Side-chain swaps in a minibinder against a pentapeptide repeat protein

The starting design is a 76-residue helical minibinder that lays its second and third helices across loops of its target, a pentapeptide repeat-containing protein from Enterobacterales.

Target: MITIKFKTNEIREFNLDSLDRVNFDEEQLHAAIFDGLSLYKASFIKTNLRSAELSRCYLNKAVFIEALLMNAYLKYSVLTNSDFSSSRLSGACFFKADMRNANLSQADVFGVEFNGADLRGANFCGVERIDSASFDKALYDKKTIWPENFSVDLKGLILVC

Starting design: QFDFADLMKEAERLEDMSLDGLKELFEKARKILEELEQIQDNSEGLTKKQQMEVIKMIKQVQEVMDKISEQIRKKQ

Structure prediction before any mutation:
Amino acid sequence: MITIKFKTNEIREFNLDSLDRVNFDEEQLHAAIFDGLSLYKASFIKTNLRSAELSRCYLNKAVFIEALLMNAYLKYSVLTNSDFSSSRLSGACFFKADMRNANLSQADVFGVEFNGADLRGANFCGVERIDSASFDKALYDKKTIWPENFSVDLKGLILVC
Amino acid sequence: QFDFADLMKEAERLEDMSLDGLKELFEKARKILEELEQIQDNSEGLTKKQQMEVIKMIKQVQEVMDKISEQIRKKQ
Repeated sequence: MITIKFKTNEIREFNLDSLDRVNFDEEQLHAAIFDGLSLYKASFIKTNLRSAELSRCYLNKAVFIEALLMNAYLKYSVLTNSDFSSSRLSGACFFKADMRNANLSQADVFGVEFNGADLRGANFCGVERIDSASFDKALYDKKTIWPENFSVDLKGLILVC
Repeated sequence: QFDFADLMKEAERLEDMSLDGLKELFEKARKILEELEQIQDNSEGLTKKQQMEVIKMIKQVQEVMDKISEQIRKKQ
């Protein structure tokens, strides 16, 4: 039995021993608190995670395709090889998250903070509104894919050779 | 009625508030957050600067709600 608290002081119980590989597709998890949990390979396809707390989580290979993550906190989380394709991320925070090889293709990143995140190998192809996002001290490498006409030189990004 | 500016003002004195006052303020903050989220979702008529300001206000309200919850735990 796993209990998830919400910022609204509501709770939900899941008859599960672990959240690894959990299928939360299309769930309504607005403001859910997952901080510090393991969610390895969890699925959040089309899930409402608006304002969710996902900081310091193990989210390796987690799937967020078409998820609603507006204003969510994913600070310090391990997000290697995760899939955020086509997700709505407006206002989300990935401060110092490990996002190596994450797929952000076609996502909307208006006002997203990637400061200090590890974006080596991440895919930003077709990402919307990336000029409004912040990247101060985020890491990238030659495998990182940027959308057309995005200039990395003025964003505080750090190239790792 | 009770708006974002009122909430920010009340947030300066949380340590001095009663438990009932804190619970009441939390509910007011939650309603303000919901209103801001609706504005964020219906932002086609807003400038880029206005949209960024809504995001900043949402984050400020979230921070205040976290502080209120902390103070409630201390007084229970």

On binder helix 2, E37, Q40 and D41 gather around target R50. On helix 3, Q51, M52 and I55 lean against target F110, while Q62 hydrogen-bonds to target S51 and Y73. All structures and outcomes here are computed, and none has been measured. Each step alters the reference, meaning the best design so far, and is compared with it.

What does F26E+R30Y+E37K do to the starting design?

Prediction: A large loss, with no reliable pose. All three swaps lie on helix 2. Binder E37 hydrogen-bonds to target H30 and S51 and rests against R50, so lysine would bring positive charge beside an arginine. That may be costly, but the swaps at binder positions 26 and 30, near target N9 and T8, could also contribute.

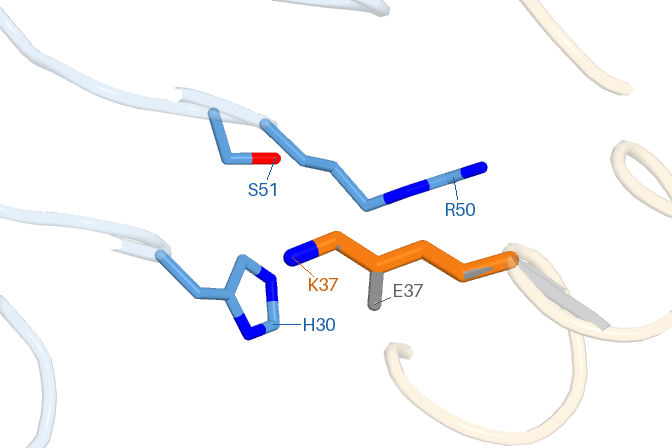
E37K laid onto the earlier pose by target H30, R50 and S51, with the old side chain gray, the new one orange and target residues blue. Dashes in these pictures mark polar contacts in a single prediction; only those that persist from model to model count as bonds in the text.

How does R30I+M52L+K67E fare?

Prediction: It is expected to help and becomes the reference. Binder I30 meets target T8 as arginine did, but is compact and uncharged. On helix 3, L52 keeps methionine's contact with target F110 but not G111, and position 67 makes no lasting contact. Binder F26 now packs against target N9, and D66 is no longer close to the like-charged target E53. No single swap can be credited.

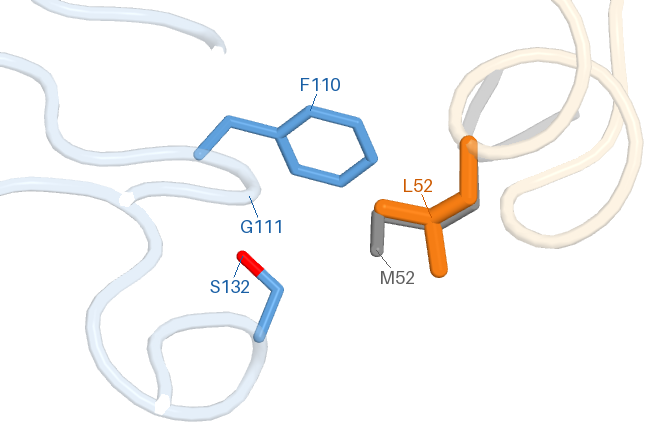
M52L with target F110, G111 and S132.

What follows from S43G+D66E?

Prediction: A gain, and both swaps are carried forward. Neither binder position, 43 in a loop or 66 on helix 3, holds a contact with the target, although binder Q62 trades its hydrogen bond to target Y73 for one to K7. The contacts offer little explanation. Glycine may ease the turn, and glutamate generally suits a helix better than aspartate.

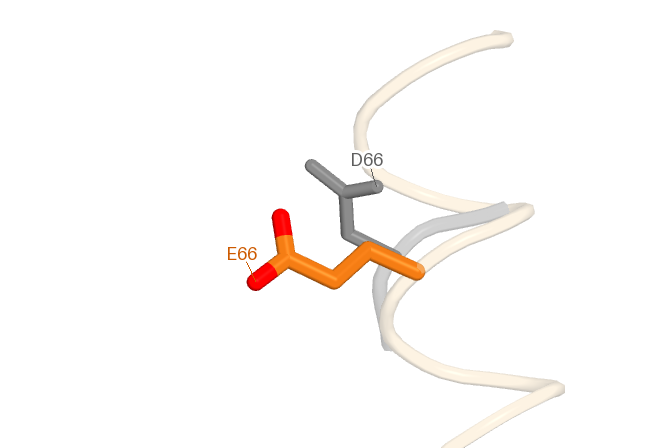
D66E, with no target residue close enough to draw.

What is the effect of Q40Y+Q51N+I55A?

Prediction: It is strongly deleterious, leaving no dependable pose. In the reference, binder Q40 hydrogen-bonds to target R50 and N71, Q51 touches target F110 and bonds to R129, and I55 covers target G91 and F110. A bulky ring at 40 and shorter side chains at 51 and 55 plausibly disturb both helices' footholds at once.

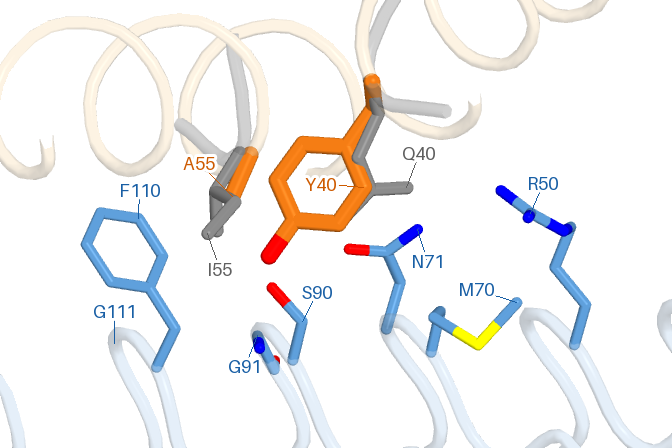
Q40Y and I55A laid onto the earlier pose, near target R50, N71, G91 and F110.

How does E37L+Q51E compare?

Prediction: It is far inferior by the score. Leucine cannot make binder E37's hydrogen bonds and only grazes target H30, R50 and S51, while binder Q40 also loses its bond to R50. Binder E51 gains a salt bridge with target R129 but sits near the negative target D108. Either the lost polar bonds or that repulsion could outweigh the new bridge.

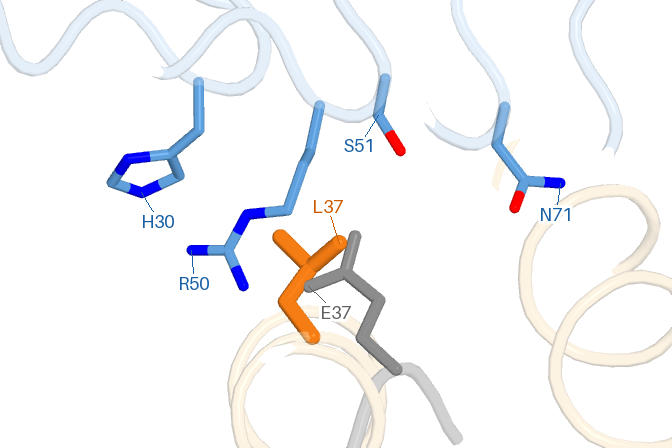
E37L with target H30, R50, S51 and N71.

What happens with E37D+Q40M?

Prediction: It is expected to hurt badly, and no trustworthy pose emerges. Aspartate keeps the charge at binder position 37 with less reach, while methionine lacks the amide through which binder Q40 bonds to target R50 and N71. Together they probably weaken the polar network on helix 2.

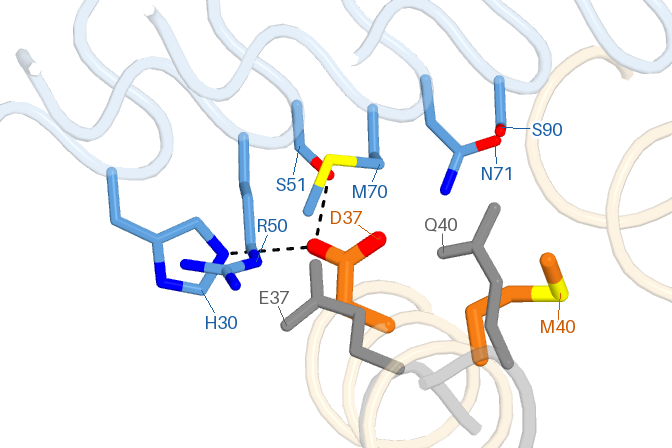
E37D and Q40M near target H30, R50, S51 and N71.

And with E37D+Q62S?

Prediction: A plain loss. Binder D37 forms a salt bridge with target R50 but gives up glutamate's hydrogen bonds to target H30 and S51. Binder S62 merely brushes target K7, where glutamine bonded to both K7 and S51. Both shorter side chains let go of target S51, which may explain the result.

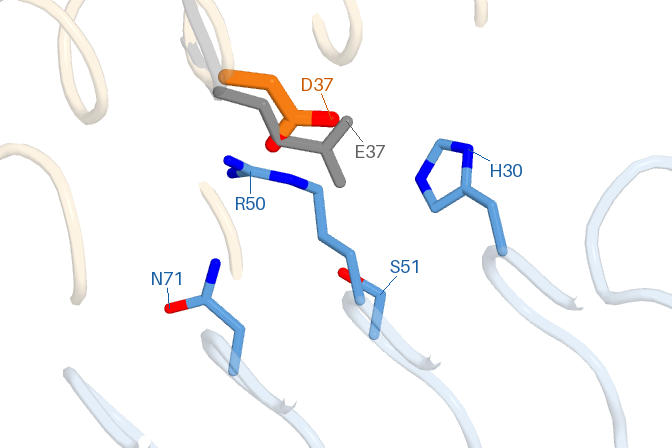
E37D with target H30, R50, S51 and N71.

What does I30M do alone?

Prediction: It is deleterious. Methionine still lies against target T8, but binder F26 loses its contact with T8, E37 no longer packs against target H30, and Q62 switches from target K7 to Y73. The stiffer, branched isoleucine may seat helix 2 better than a flexible chain does.

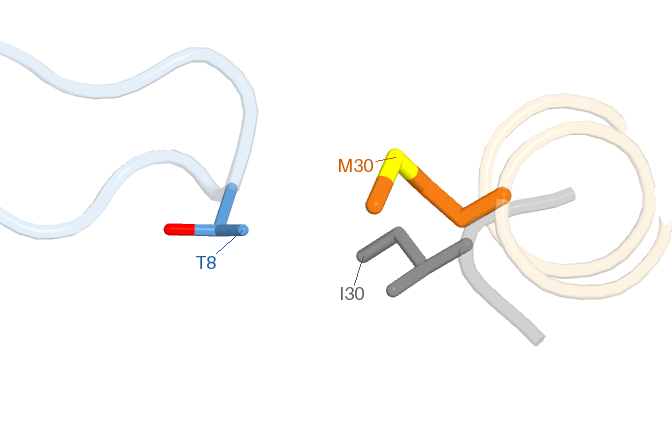
I30M beside target T8.

Where does E37D+K59V+Q62T lead?

Prediction: To a large loss and a different pose. Binder K59's hydrogen bond to the backbone of target G91 disappears, along with the bonds from E37 and Q62. Binder D37 instead pairs with target K96, V59 meets target V160, and T62 meets target D98 and D118. The move suggests that these shorter side chains together cannot hold the original site.

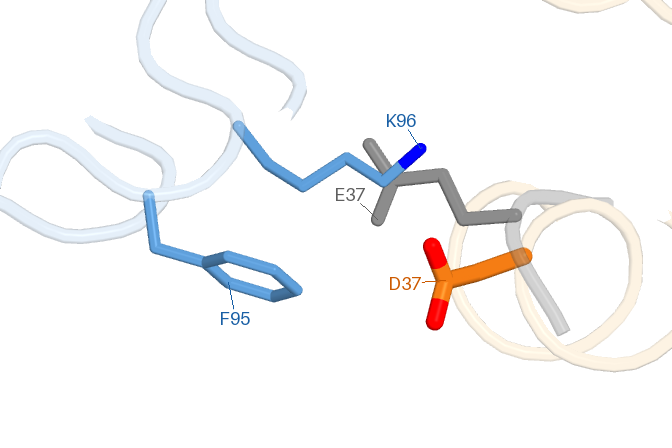
E37D near target F95 and K96, with the old binder laid onto the new pose.

What comes of Q51R+L52D+K59N?

Prediction: It is far inferior by the score, and its placement is uncertain. On helix 3, arginine would face the positive target R129, aspartate would put a charge against the ring of target F110, and asparagine may fall short of the backbone of target G91. Any of these could contribute.

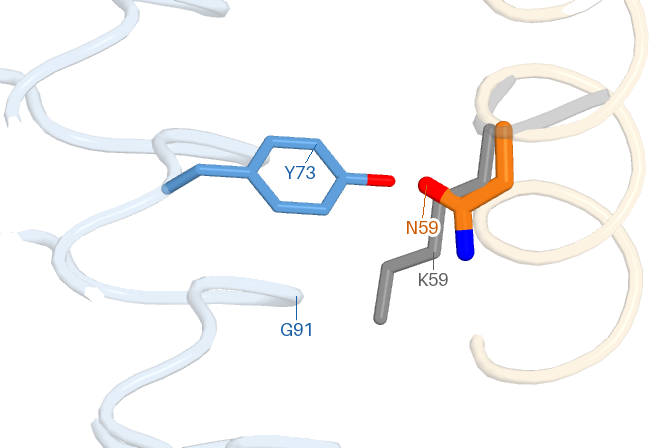
K59N laid onto the earlier pose, near target Y73 and G91.

How does E37Q+D41S turn out?

Prediction: It is strongly deleterious, with no credible pose. Both swaps remove negative charge beside target R50, and serine cannot replace binder D41's salt bridge to it. Glutamine keeps the length of E37 and can still hydrogen-bond, so acidity in this patch seems to matter, though the two positions are not separated here.

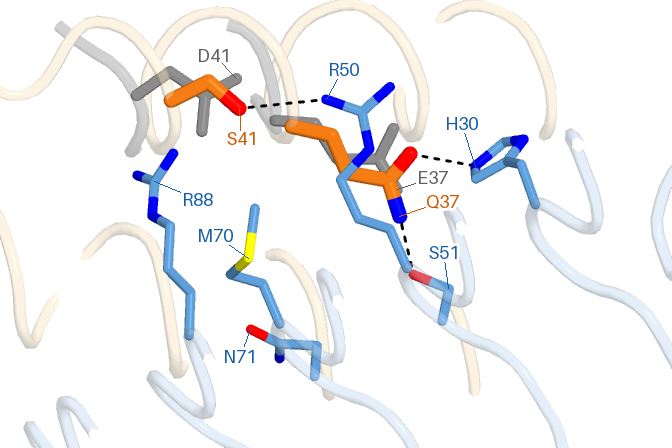
E37Q and D41S near target H30, R50, S51 and N71.

What does Q62L do alone?

Prediction: It is beneficial and joins the reference. Binder position 62, on helix 3, exchanges hydrogen bonds to target K7 and S51 for packing against S51, so those bonds appear dispensable. Leucine may cover this surface well while avoiding the cost of stripping water from an amide, and it also favors a helix.

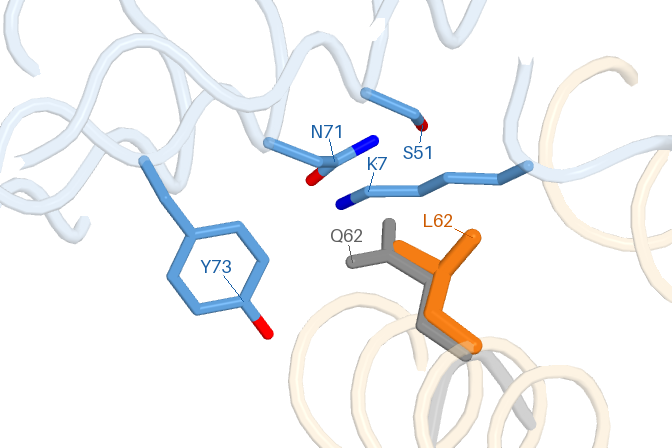
Q62L with target K7, S51, N71 and Y73.

What about I55Y?

Prediction: A large loss. Tyrosine still touches target G91 but loses isoleucine's contact with target F110. Binder K59 also loses its bond to the G91 backbone, and binder K48 leaves target S132. The ring is probably too bulky for this close approach and displaces helix 3.

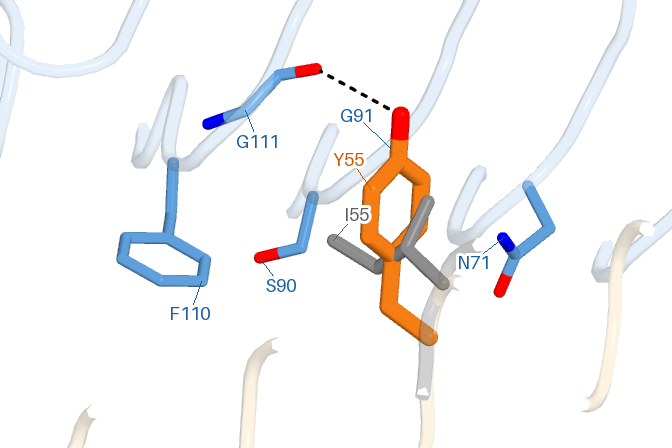
I55Y with target N71, S90, G91, F110 and G111.

How does I30A+I58V+L62I fare?

Prediction: It is expected to hurt. Binder A30 no longer reaches target T8, V58 keeps the contact with target N71, and I62 touches target K7 as well as S51. Binder K59 and E66 pick up contacts, but E37 loses its hydrogen bond to target S51. That lost bond and the gap at T8 may outweigh the additions.

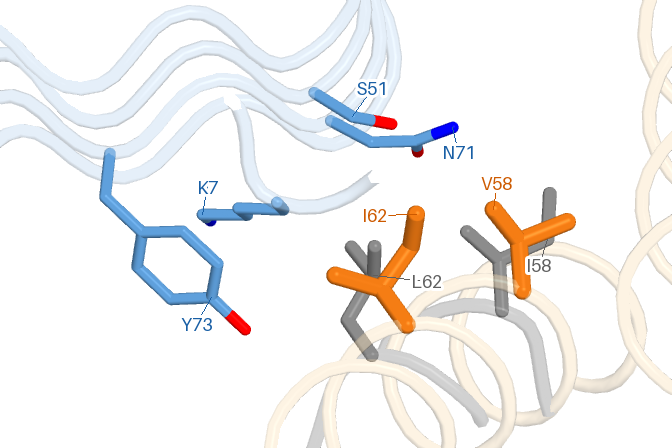
L62I and I58V with target K7, S51, N71 and Y73.

What is the result of Q1S+E37R+S69L?

Prediction: It is far inferior by the score. Binder position 1 stays clear of the target, and L69 on helix 3 gains packing against target N9. Binder R37 touches target H30 but loses glutamate's hydrogen bonds and brings like charge close to target R50, while binder K59's backbone bond also goes. The charge reversal is the likeliest cause, though it is not isolated.

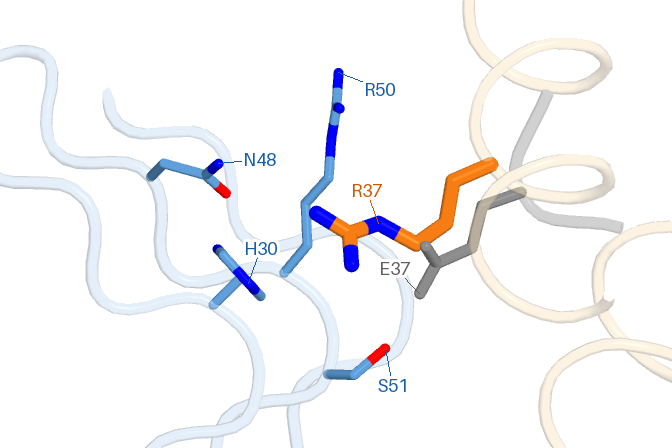
E37R with target H30, N48, R50 and S51.

What does Q1S+G21E+K48E change?

Prediction: It is about neutral, so the reference stays. Binder positions 1 and 21 make no lasting target contact. On helix 3, E48 keeps lysine's packing against target F110 but loses target S132, suggesting that neither that contact nor the positive charge is critical.

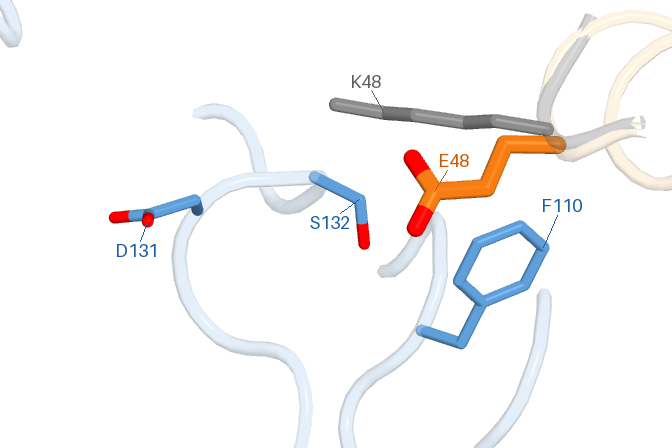
K48E with target F110, D131 and S132.

The best design carries R30I+S43G+M52L+Q62L+D66E+K67E. It is far superior to the start by the score, and its interface is predicted with confidence.

Final design: QFDFADLMKEAERLEDMSLDGLKELFEKAIKILEELEQIQDNGEGLTKKQQLEVIKMIKQVLEVMEEISEQIRKKQ

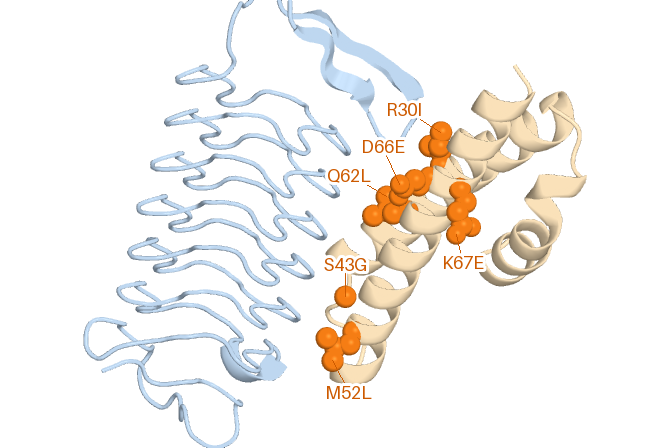
The whole final complex, with the target pale blue, the binder pale orange and side chains that differ from the start as orange spheres.

The predictions favor a polar, acidic patch on binder helix 2: E37 reaching target H30 and S51, Q40 bonding to target R50 and N71, and D41 pairing with R50. Every variant replacing E37 fares worse, though each carries other swaps too. Nearby, binder F26 and I30 cover target T8, where isoleucine is preferred to methionine.

On helix 3, they favor medium-sized hydrophobic side chains: L52 and I55 against target F110, I58 against target N71 and L62 against target S51. Single swaps support the choices at 55 and 62 most directly. Binder Q51 and K59 add hydrogen bonds to target R129 and the G91 backbone, and M65 rests against target K7, while position 48 appears tolerant. The predictions argue against positive charge facing target R50, stripping or shortening the acids beside it, a charge at binder position 52, and a bulky ring at 55, with only the last tested on its own.